# Mutations in a minibinder against the putative GTP-binding protein YjiA

The site on YjiA from Eubacterium poses a problem of mixed chemistry. Hydrophobic side chains on its loops and helices lie among charged residues and exposed backbone, so a binder has to cover nonpolar surface while leaving polar groups with water or a hydrogen-bonding partner.

Target sequence: MNTLPKLFLFSGFLGSGKTTLLNLTARYLTEKGYKIAMIINEAGETGVDNLYMKKKGYTVKELFGGCICCTLAQNLKEMVLDLSEHYSLEAILMEPSGTASPKALYKPLCQADYTGDSIHHISILDPLRTEMFLSVLEPLLEESLPLAEGIVQNKIDAATPEMLRFSDEIRNRFNRAAPVYRMNLLEGLSDTYCGYLDSVFSAEASS

Starting 77-residue binder: GEKWIKRFKATDTHGKEYNVRLTLFQDENGNWMAFLEVVSVDGTERLIWEFPMKGVTDPQKAVELYASMIKKLIEMA

The two are predicted to dock like this:
């Protein structure tokens, strides 16, 4: 049986800290020795081009330290399988920044043999804006929060207790079971979130 | 089909600027839909999102109201 890399899907509205969370997560996993790839909206100019993947039509940069950075290709299923096969990845971190709803990514991922349990969807909320967001863009919350395995509340240093309570009520409304990880991403990852990451890689089949 | 469009710029509390386009339209079944495109001027962030709308009685007023609310949402960041 072929082992697929763990897949982390990061969703959140503009300015919530989604890209910062993805990058901090990638750094944490790389420092623990995991081989990972990041699929992001735009790969940076730094790094070394991979000619094999370029011939397959992918924009892939191999960064210092072994992290693989690439932009989302039109065929997500093929891209995930090709990356996994070429790099022997332990994890893939995805940012579906603005080209499709996060929900729309599940079908091609299932075609690559991912299940709902093997897609680690992390949603990020900005408690400073959650009340306004619910009143204006409720369909975005309805589409993403029920899918989340965990919910990050960012910018906690700037949020009032009332904003934090409202953000908790939104989590309770759309996904009561999801754990909440509160942090200020400018200061790094919380211990509880890192513990969650560790648990994803230590969750081996029992019996 | 007929479309109602509002384009605007919005600046967040960190000074980052976004170009925004909101388009309202009806799908082939007559259901109201919105297409939201938000692109940062520096090219580092992009959101394209399509979602259903409810209660649209005057699409011109709806696109203007939603545009003003989305602008405020970005400016609160």
């Amino acid at each position: 049986m072929n082992t697929l890399p763990k897949l982390f899907l990061f969703s959140g509205f503009l300015g919530s800290g989604k890209t910062t969370l993805l990058n901090l997560t990638a750094r944490y996993l790389t420092e623990k020795g995991y081989k990972i790839a990041m699929i992001i909206n735009e790969a940076g100019e730094t790094g070394v081009d991979n000619l094999y993947m370029k011939k397959k039509g992918y924009t892939v940069k191999e960064l210092f330290g072994g992290c693989i950075c690439c932009t989302l290709a039109q065929n997500l299923k093929e891209m995930v399988l090709d990356l996994s096969e070429h790099y022997s990845l332990e994890a893939i971190l995805m940012e579906p920044s603005g080209t499709a709803s996060p929900k729309a990514l599940y079908k091609p991922l299932c075609q690559a043999d991912y299940t709902g349990d093997s897609i680690h969807h992390i949603s990020i909320l900005d408690p400073l804006r959650t009340e306004m967001f619910l009143s204006v863009l409720e369909p975005l919350l309805e589409e993403s929060l029920p899918l989340a395995e965990g919910i990050v509340q960012n910018k906690i240093d700037a949020a009032t207790p009332e904003m934090l309570r409202f953000s908790d009520e939104i989590r309770n409304r759309f996904n009561r079971a999801a754990p909440v990880y509160r942090m200020n991403l400018l200061e790094g990852l919380s211990d509880t979130y890192c513990g969650y990451l560790d648990s994803v890689f230590s969750a081996e089949a029992s019996s | 089909g007929e479309k109602w469009i509002k384009r605007f710029k919005a600046t967040d509390t960190h000074g980052k600027e976004y170009n925004v386009r909101l388009t309202l339209f009806q799908d082939e079944n007559g259901n109201w839909m919105a297409f939201l495109e938000v692109v940062s001027v520096d090219g580092t962030e992009r959101l394209i999102w399509e979602f259903p709308m409810k209660g649209v009685t005057d699409p011109q007023k709806a696109v203007e109201l939603y545009a003003s609310m989305i602008k405020k949402l970005i400016e609160m960041a």

All structures and changes in binding were computed, not measured. Each variant was made from, and compared with, the best design up to that point, called the working design.

## Met69Gln

Met69, on the binder's helix, rested against target Val136. Once Met69Gln was made, the binder was predicted to grip the target about as tightly as the starting design did.

Gln69 kept the Val136 contact, which apparently did not require methionine. The binder shifted, however, and lost hydrogen bonds to target Gly98 and Glu143. The working design was unchanged.

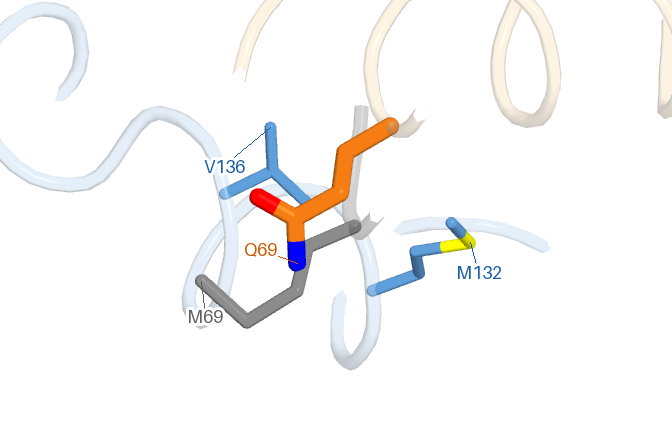
Met69Gln near target Met132 and Val136, with the old side chain in gray, the new one in orange and target residues in blue. In every panel, a dashed line is a polar contact in that particular model; the description keeps to bonds found in a majority of the models.

## Trp49Glu

Trp49, on the binder's fourth strand, touched target Leu137, Pro139 and Leu140 and hydrogen-bonded to Glu143. In the Trp49Glu variant, the predicted strength of the interaction was roughly preserved.

Glu49 touched only Leu140, and the backbone bond between binder Arg46 and target Gly98 disappeared. The binder also moved, bringing its Phe35 against target Tyr52 and its Phe51 against Leu140, which may have offset the losses. The variant was set aside.

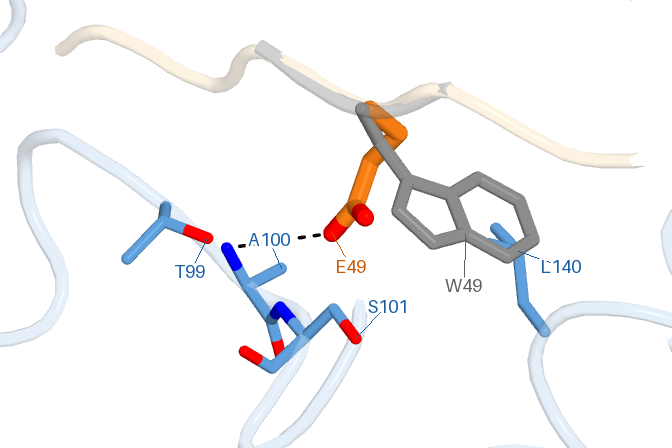
Trp49Glu near target Thr99, Ala100, Ser101 and Leu140, with the old binder superimposed on the new pose.

## Tyr66Lys

Tyr66, on the binder's helix, only grazed target Val136. With Tyr66Lys, the modelled complex seemed more tightly bound.

Lys66 hydrogen-bonded to the backbone of Val136, and a backbone bond formed between binder Ile48 and target Ala100. The flexible lysine probably placed a donor where the rigid tyrosine could not. This variant became the working design.

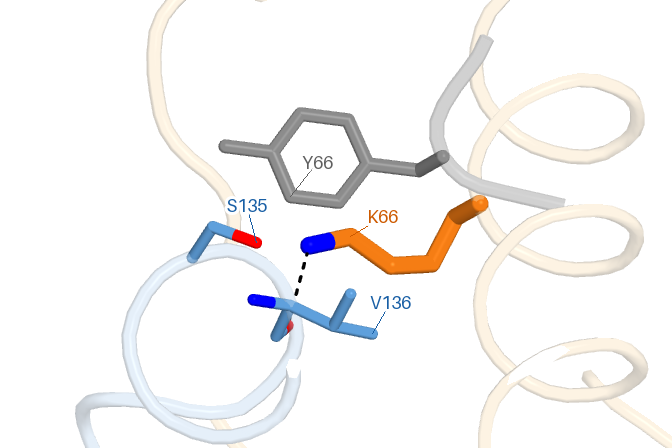
Tyr66Lys beside target Ser135 and Val136.

## Val20Ala and Met69Gln

Val20, on the binder's second strand, had no lasting contact with the target, while binder Met69 lay against target Val136. The predicted grip of the double variant tightened.

Ala20 brushed target Val48, and Gln69 stayed against Val136, contacts that do little to explain the gain. The earlier neutral result for Met69Gln hints at a role for the smaller residue at position 20, but Val20Ala was never tested alone. Both mutations were carried forward.

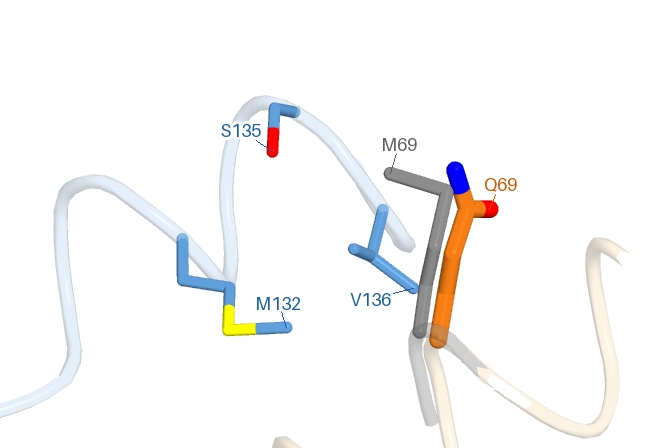
Met69Gln beside target Met132, Ser135 and Val136.

## Ile74Tyr and Ala77Arg

Ile74, on the binder's helix, sat against target Phe13 and Leu14, and the binder's terminal Ala77 lightly touched target Leu14, Gly15, Arg129 and Lys155. According to the prediction, the double variant bound far worse than the working design.

The binder could not be placed reliably, so its contacts were unknown. Tyrosine may have crowded the hydrophobic patch, or arginine may have been repelled by Arg129 and Lys155. Neither mutation was kept.

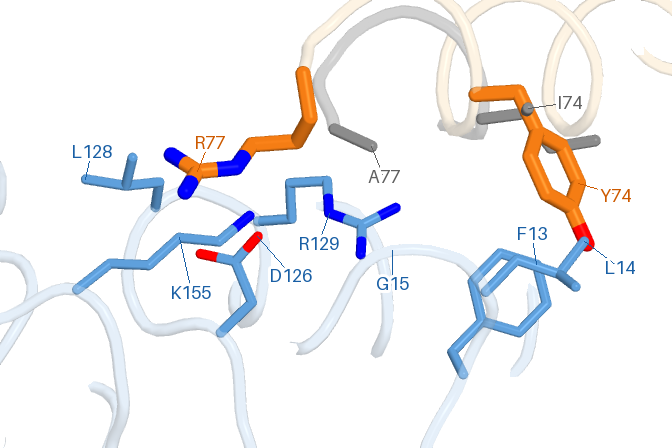
Ile74Tyr and Ala77Arg, superimposed on the earlier pose, near target Phe13, Leu14, Arg129 and Lys155.

## Ala20Gly

Binder Ala20 made only glancing contact with target Val48. After Ala20Gly, predicted affinity held at about the same level.

Gly20 had no persistent partner on the target, and binder Arg46 lost a hydrogen bond to the backbone of target Gly44. Neither that bond nor the alanine methyl group appeared to contribute much. The working design kept Ala20.

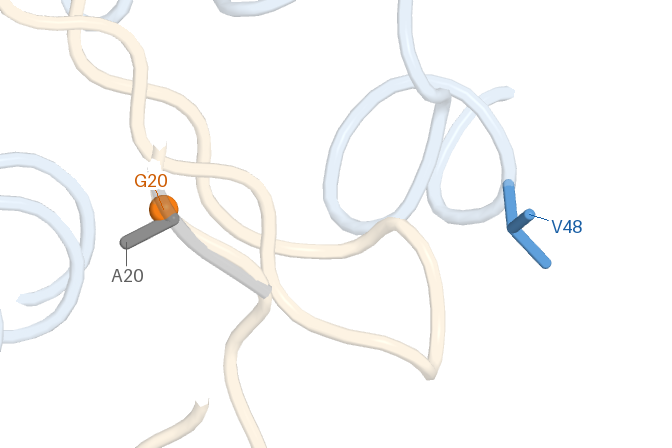
Ala20Gly beside target Val48.

## Ala77Leu

Binder Ala77 lay just within reach of target Leu14, Gly15, Arg129 and Lys155. Once Ala77Leu was made, the binder was expected to grip the target more loosely than the working design did.

Leu77 settled against target Phe13 and Leu14, and the backbone of binder Met76 gained a hydrogen bond to Arg129. However, binder Arg46, Leu47 and Lys72 lost their respective contacts with target Gly44, Ala100 and Met132. The larger residue seemed to improve local packing at the expense of the wider fit, and it was not adopted.

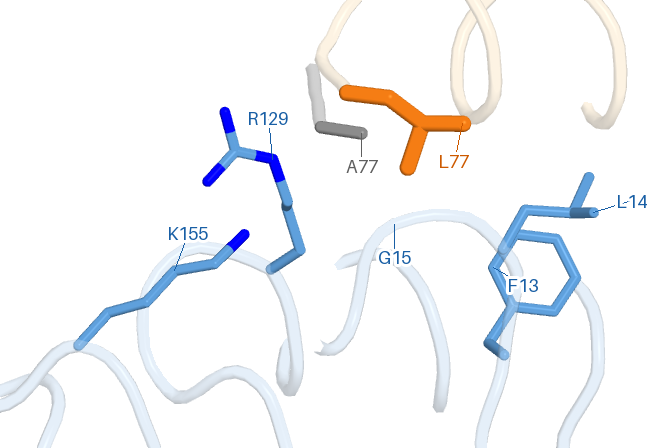
Ala77Leu among target Phe13, Leu14, Gly15, Arg129 and Lys155.

## Ala20Met

Binder Ala20, which skimmed target Val48, was replaced with a long, flexible side chain. In the Ala20Met variant, the computed interaction with the target was weakened.

Met20 found no stable target contact, binder Leu73 parted from target Phe13, and the bond from binder Arg46 to target Gly44 was lost. Since glycine was tolerated here, added bulk probably disturbed how the binder sat. Ala20 was retained.

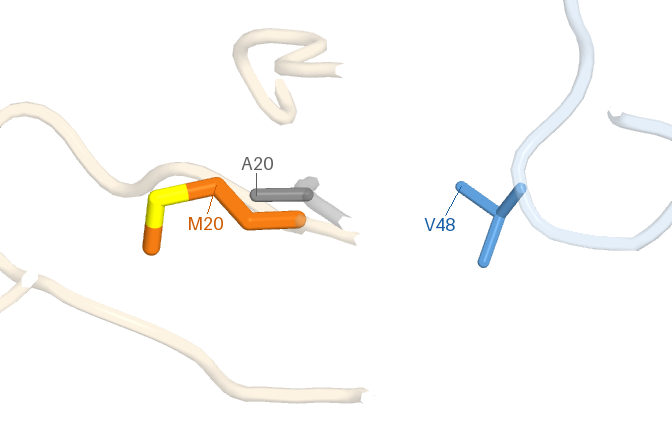
Ala20Met beside target Val48.

## Ile74Asp and Ala77Glu

Binder Ile74 covered target Phe13 and Leu14, while binder Ala77 made marginal contacts that included target Arg129 and Lys155. With Ile74Asp and Ala77Glu, the modelled complex seemed far more loosely bound.

No dependable arrangement of the two proteins emerged. Glutamate might have complemented the basic residues, but aspartate would have put a charge against hydrophobic surface. That is a plausible cause, although the two effects were not separated. Both mutations were discarded.

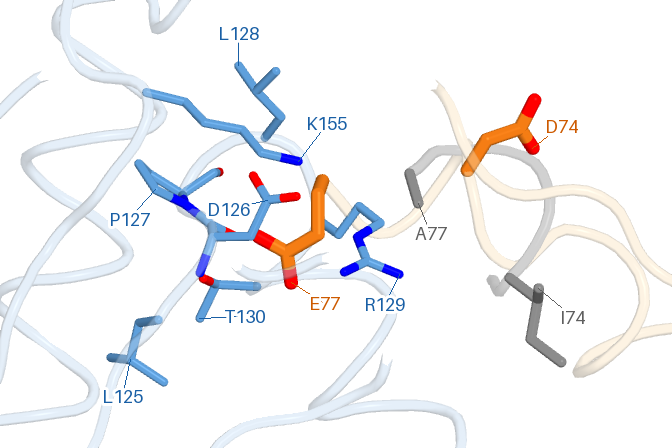
Ile74Asp and Ala77Glu, superimposed on the earlier pose, near target Asp126, Leu128, Arg129 and Lys155.

## Leu73Lys and Met76Gly

On the binder's helix, Leu73 nestled among target Phe13, Arg129, Met132, Phe133 and Leu137, and its backbone hydrogen-bonded to Arg129. Binder Met76 lay against Arg129 and Met132. The predicted grip of the double variant loosened greatly.

The binder's position became uncertain. Burying lysine in a largely nonpolar pocket was probably costly, while glycine removed a side chain and may have frayed the helix. Either could explain the loss, and neither was carried forward.

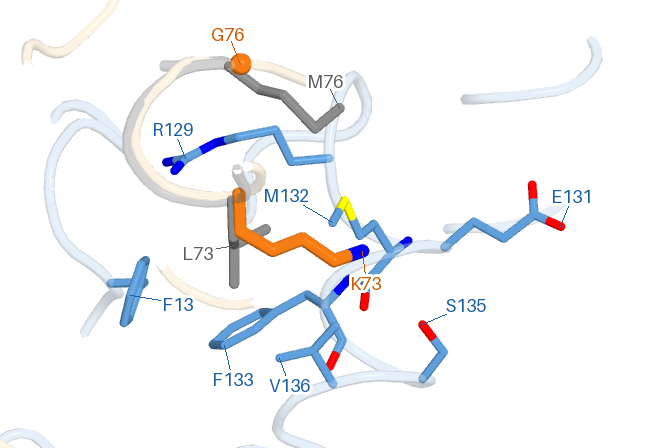
Leu73Lys and Met76Gly, superimposed on the earlier pose, near target Phe13, Arg129, Met132 and Phe133.

## Gln69Glu

Binder Gln69 leaned on target Val136. According to the prediction, the Gln69Glu variant bound much as the working design did.

Glu69 maintained that contact. Elsewhere, binder Asn19 met target Leu51 and binder Glu45 bonded to the backbone of target Gly15, while the bond to target Gly44 was lost. Position 69 may be exposed enough for a charged tip to remain in water. The working design kept Gln69.

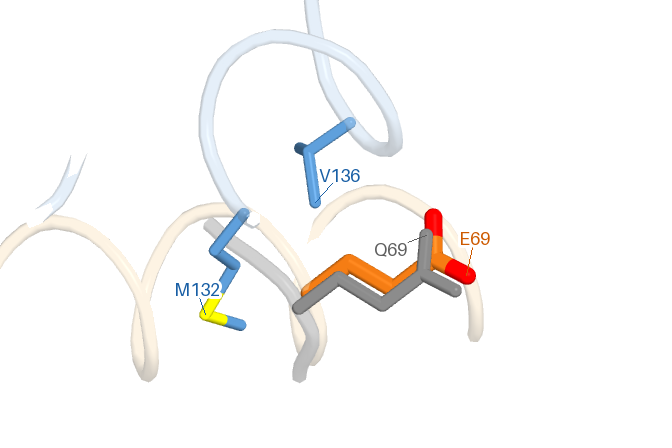
Gln69Glu beside target Met132 and Val136.

## Lys66Arg

Binder Lys66 donated a hydrogen bond to the backbone of target Val136. As a result of Lys66Arg, predicted affinity decreased.

Arg66 made the same bond, so the contacts did not explain the decline. Its broader guanidinium group may have fitted less well than lysine's compact amine. Lys66 was retained.

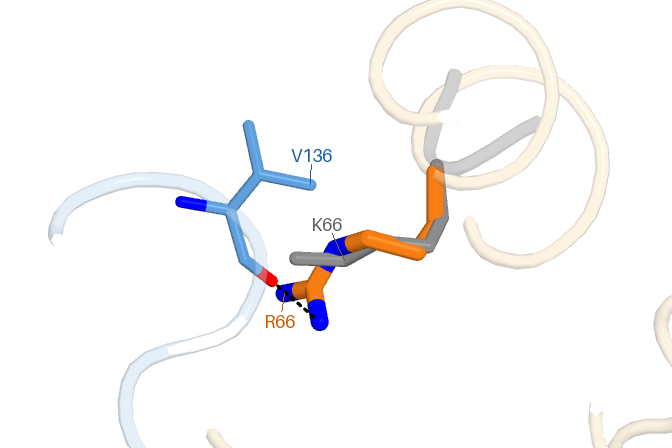
Lys66Arg beside target Val136.

## Val38Trp

Val38, on the binder's third strand, touched target Leu14. Once Val38Trp was made, the binder was predicted to hold the target far more loosely than the working design did.

Trp38 still touched Leu14. The bond to target Gly44 was lost, but that had also happened in neutral variants. More likely, the indole was too large for a space shared with other binder residues around Leu14. Val38 stayed.

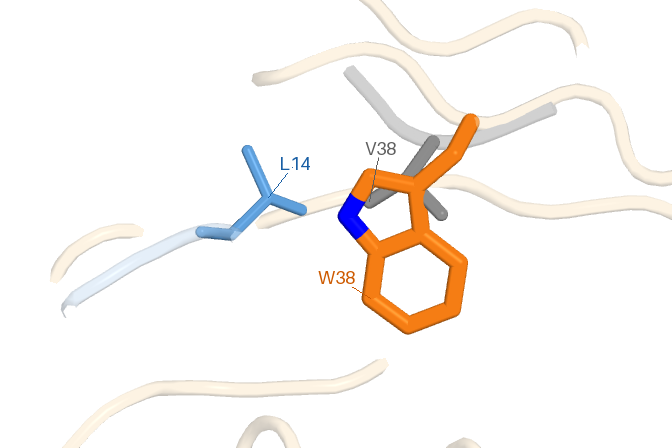
Val38Trp beside target Leu14.

## Trp49Glu with Ala20, Lys66 and Gln69 present

In the working design, binder Trp49 touched target Ala100, Leu137, Pro139 and Leu140 and hydrogen-bonded to Glu143. In this Trp49Glu variant, the predicted interaction was strengthened.

Glu49 touched only Leu140, while binder Leu47 and Leu73 lost contact with target Ala100 and Leu137, respectively. These losses do not explain a gain. Because the same mutation was neutral in the starting design, its effect apparently depended on the intervening mutations, which may have favored a fit without the bulky indole. This variant became the working design.

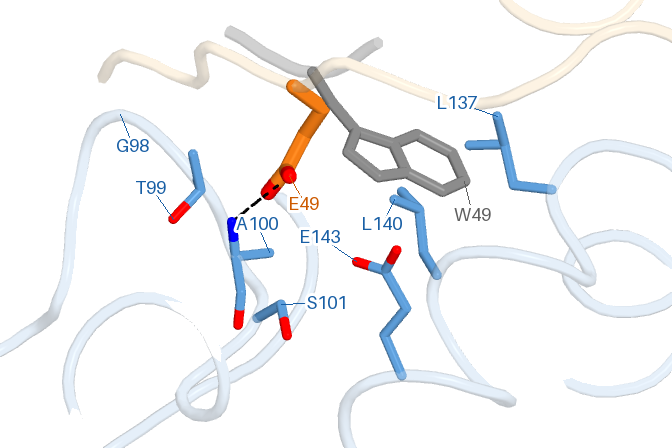
Trp49Glu near target Ala100, Leu137, Leu140 and Glu143.

## Leu73Gln

Binder Leu73 sat among target Phe13, Arg129, Met132 and Phe133, with its backbone bonded to Arg129. With Leu73Gln, the modelled complex seemed far more loosely bound.

No trustworthy binding geometry was obtained. Glutamine is close to leucine in size, so its polarity was the likely problem in this pocket, consistent with the variant containing Lys73. The mutation was not kept.

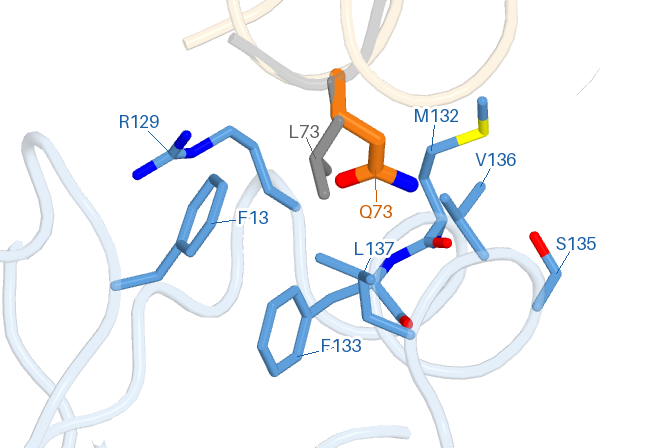
Leu73Gln, superimposed on the earlier pose, near target Phe13, Arg129, Met132 and Phe133.

## Val20Ala, Trp49Glu, Tyr66Lys and Met69Gln together

The best design of the series carried these four mutations. Its interface was modelled with confidence, and it was predicted to bind far better than the starting design.

Final binder: GEKWIKRFKATDTHGKEYNARLTLFQDENGNWMAFLEVVSVDGTERLIEEFPMKGVTDPQKAVELKASQIKKLIEMA

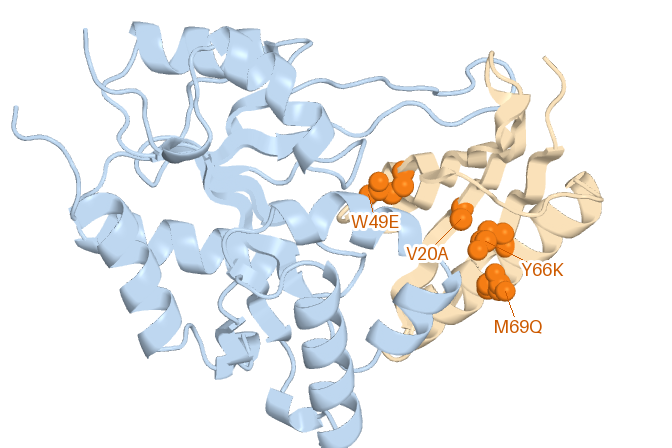
The final complex, with the target in pale blue, the binder in pale orange and the side chains that differ from the start as orange spheres.

The predictions favored a hydrophobic center on the binder's helix, with Leu73 against target Phe13, Met132 and Phe133, Ile74 against target Phe13 and Leu14, and Met76 alongside. Every variant that put a polar or charged residue at 73 or 74 fared far worse, although only position 73 was changed alone. Modest size was favored nearby: valine over tryptophan at binder position 38, alanine over leucine at 77, and alanine or glycine over methionine at 20.

Around this center, the predictions favored lysine at binder position 66, bonded to the backbone of target Val136, over tyrosine or arginine. Position 69 tolerated methionine, glutamine or glutamate, while glutamate surpassed tryptophan at 49 only with the other three mutations present. Overall, they favored keeping the center nonpolar, offering a hydrogen-bond donor to exposed target backbone, and avoiding extra bulk near target Leu14.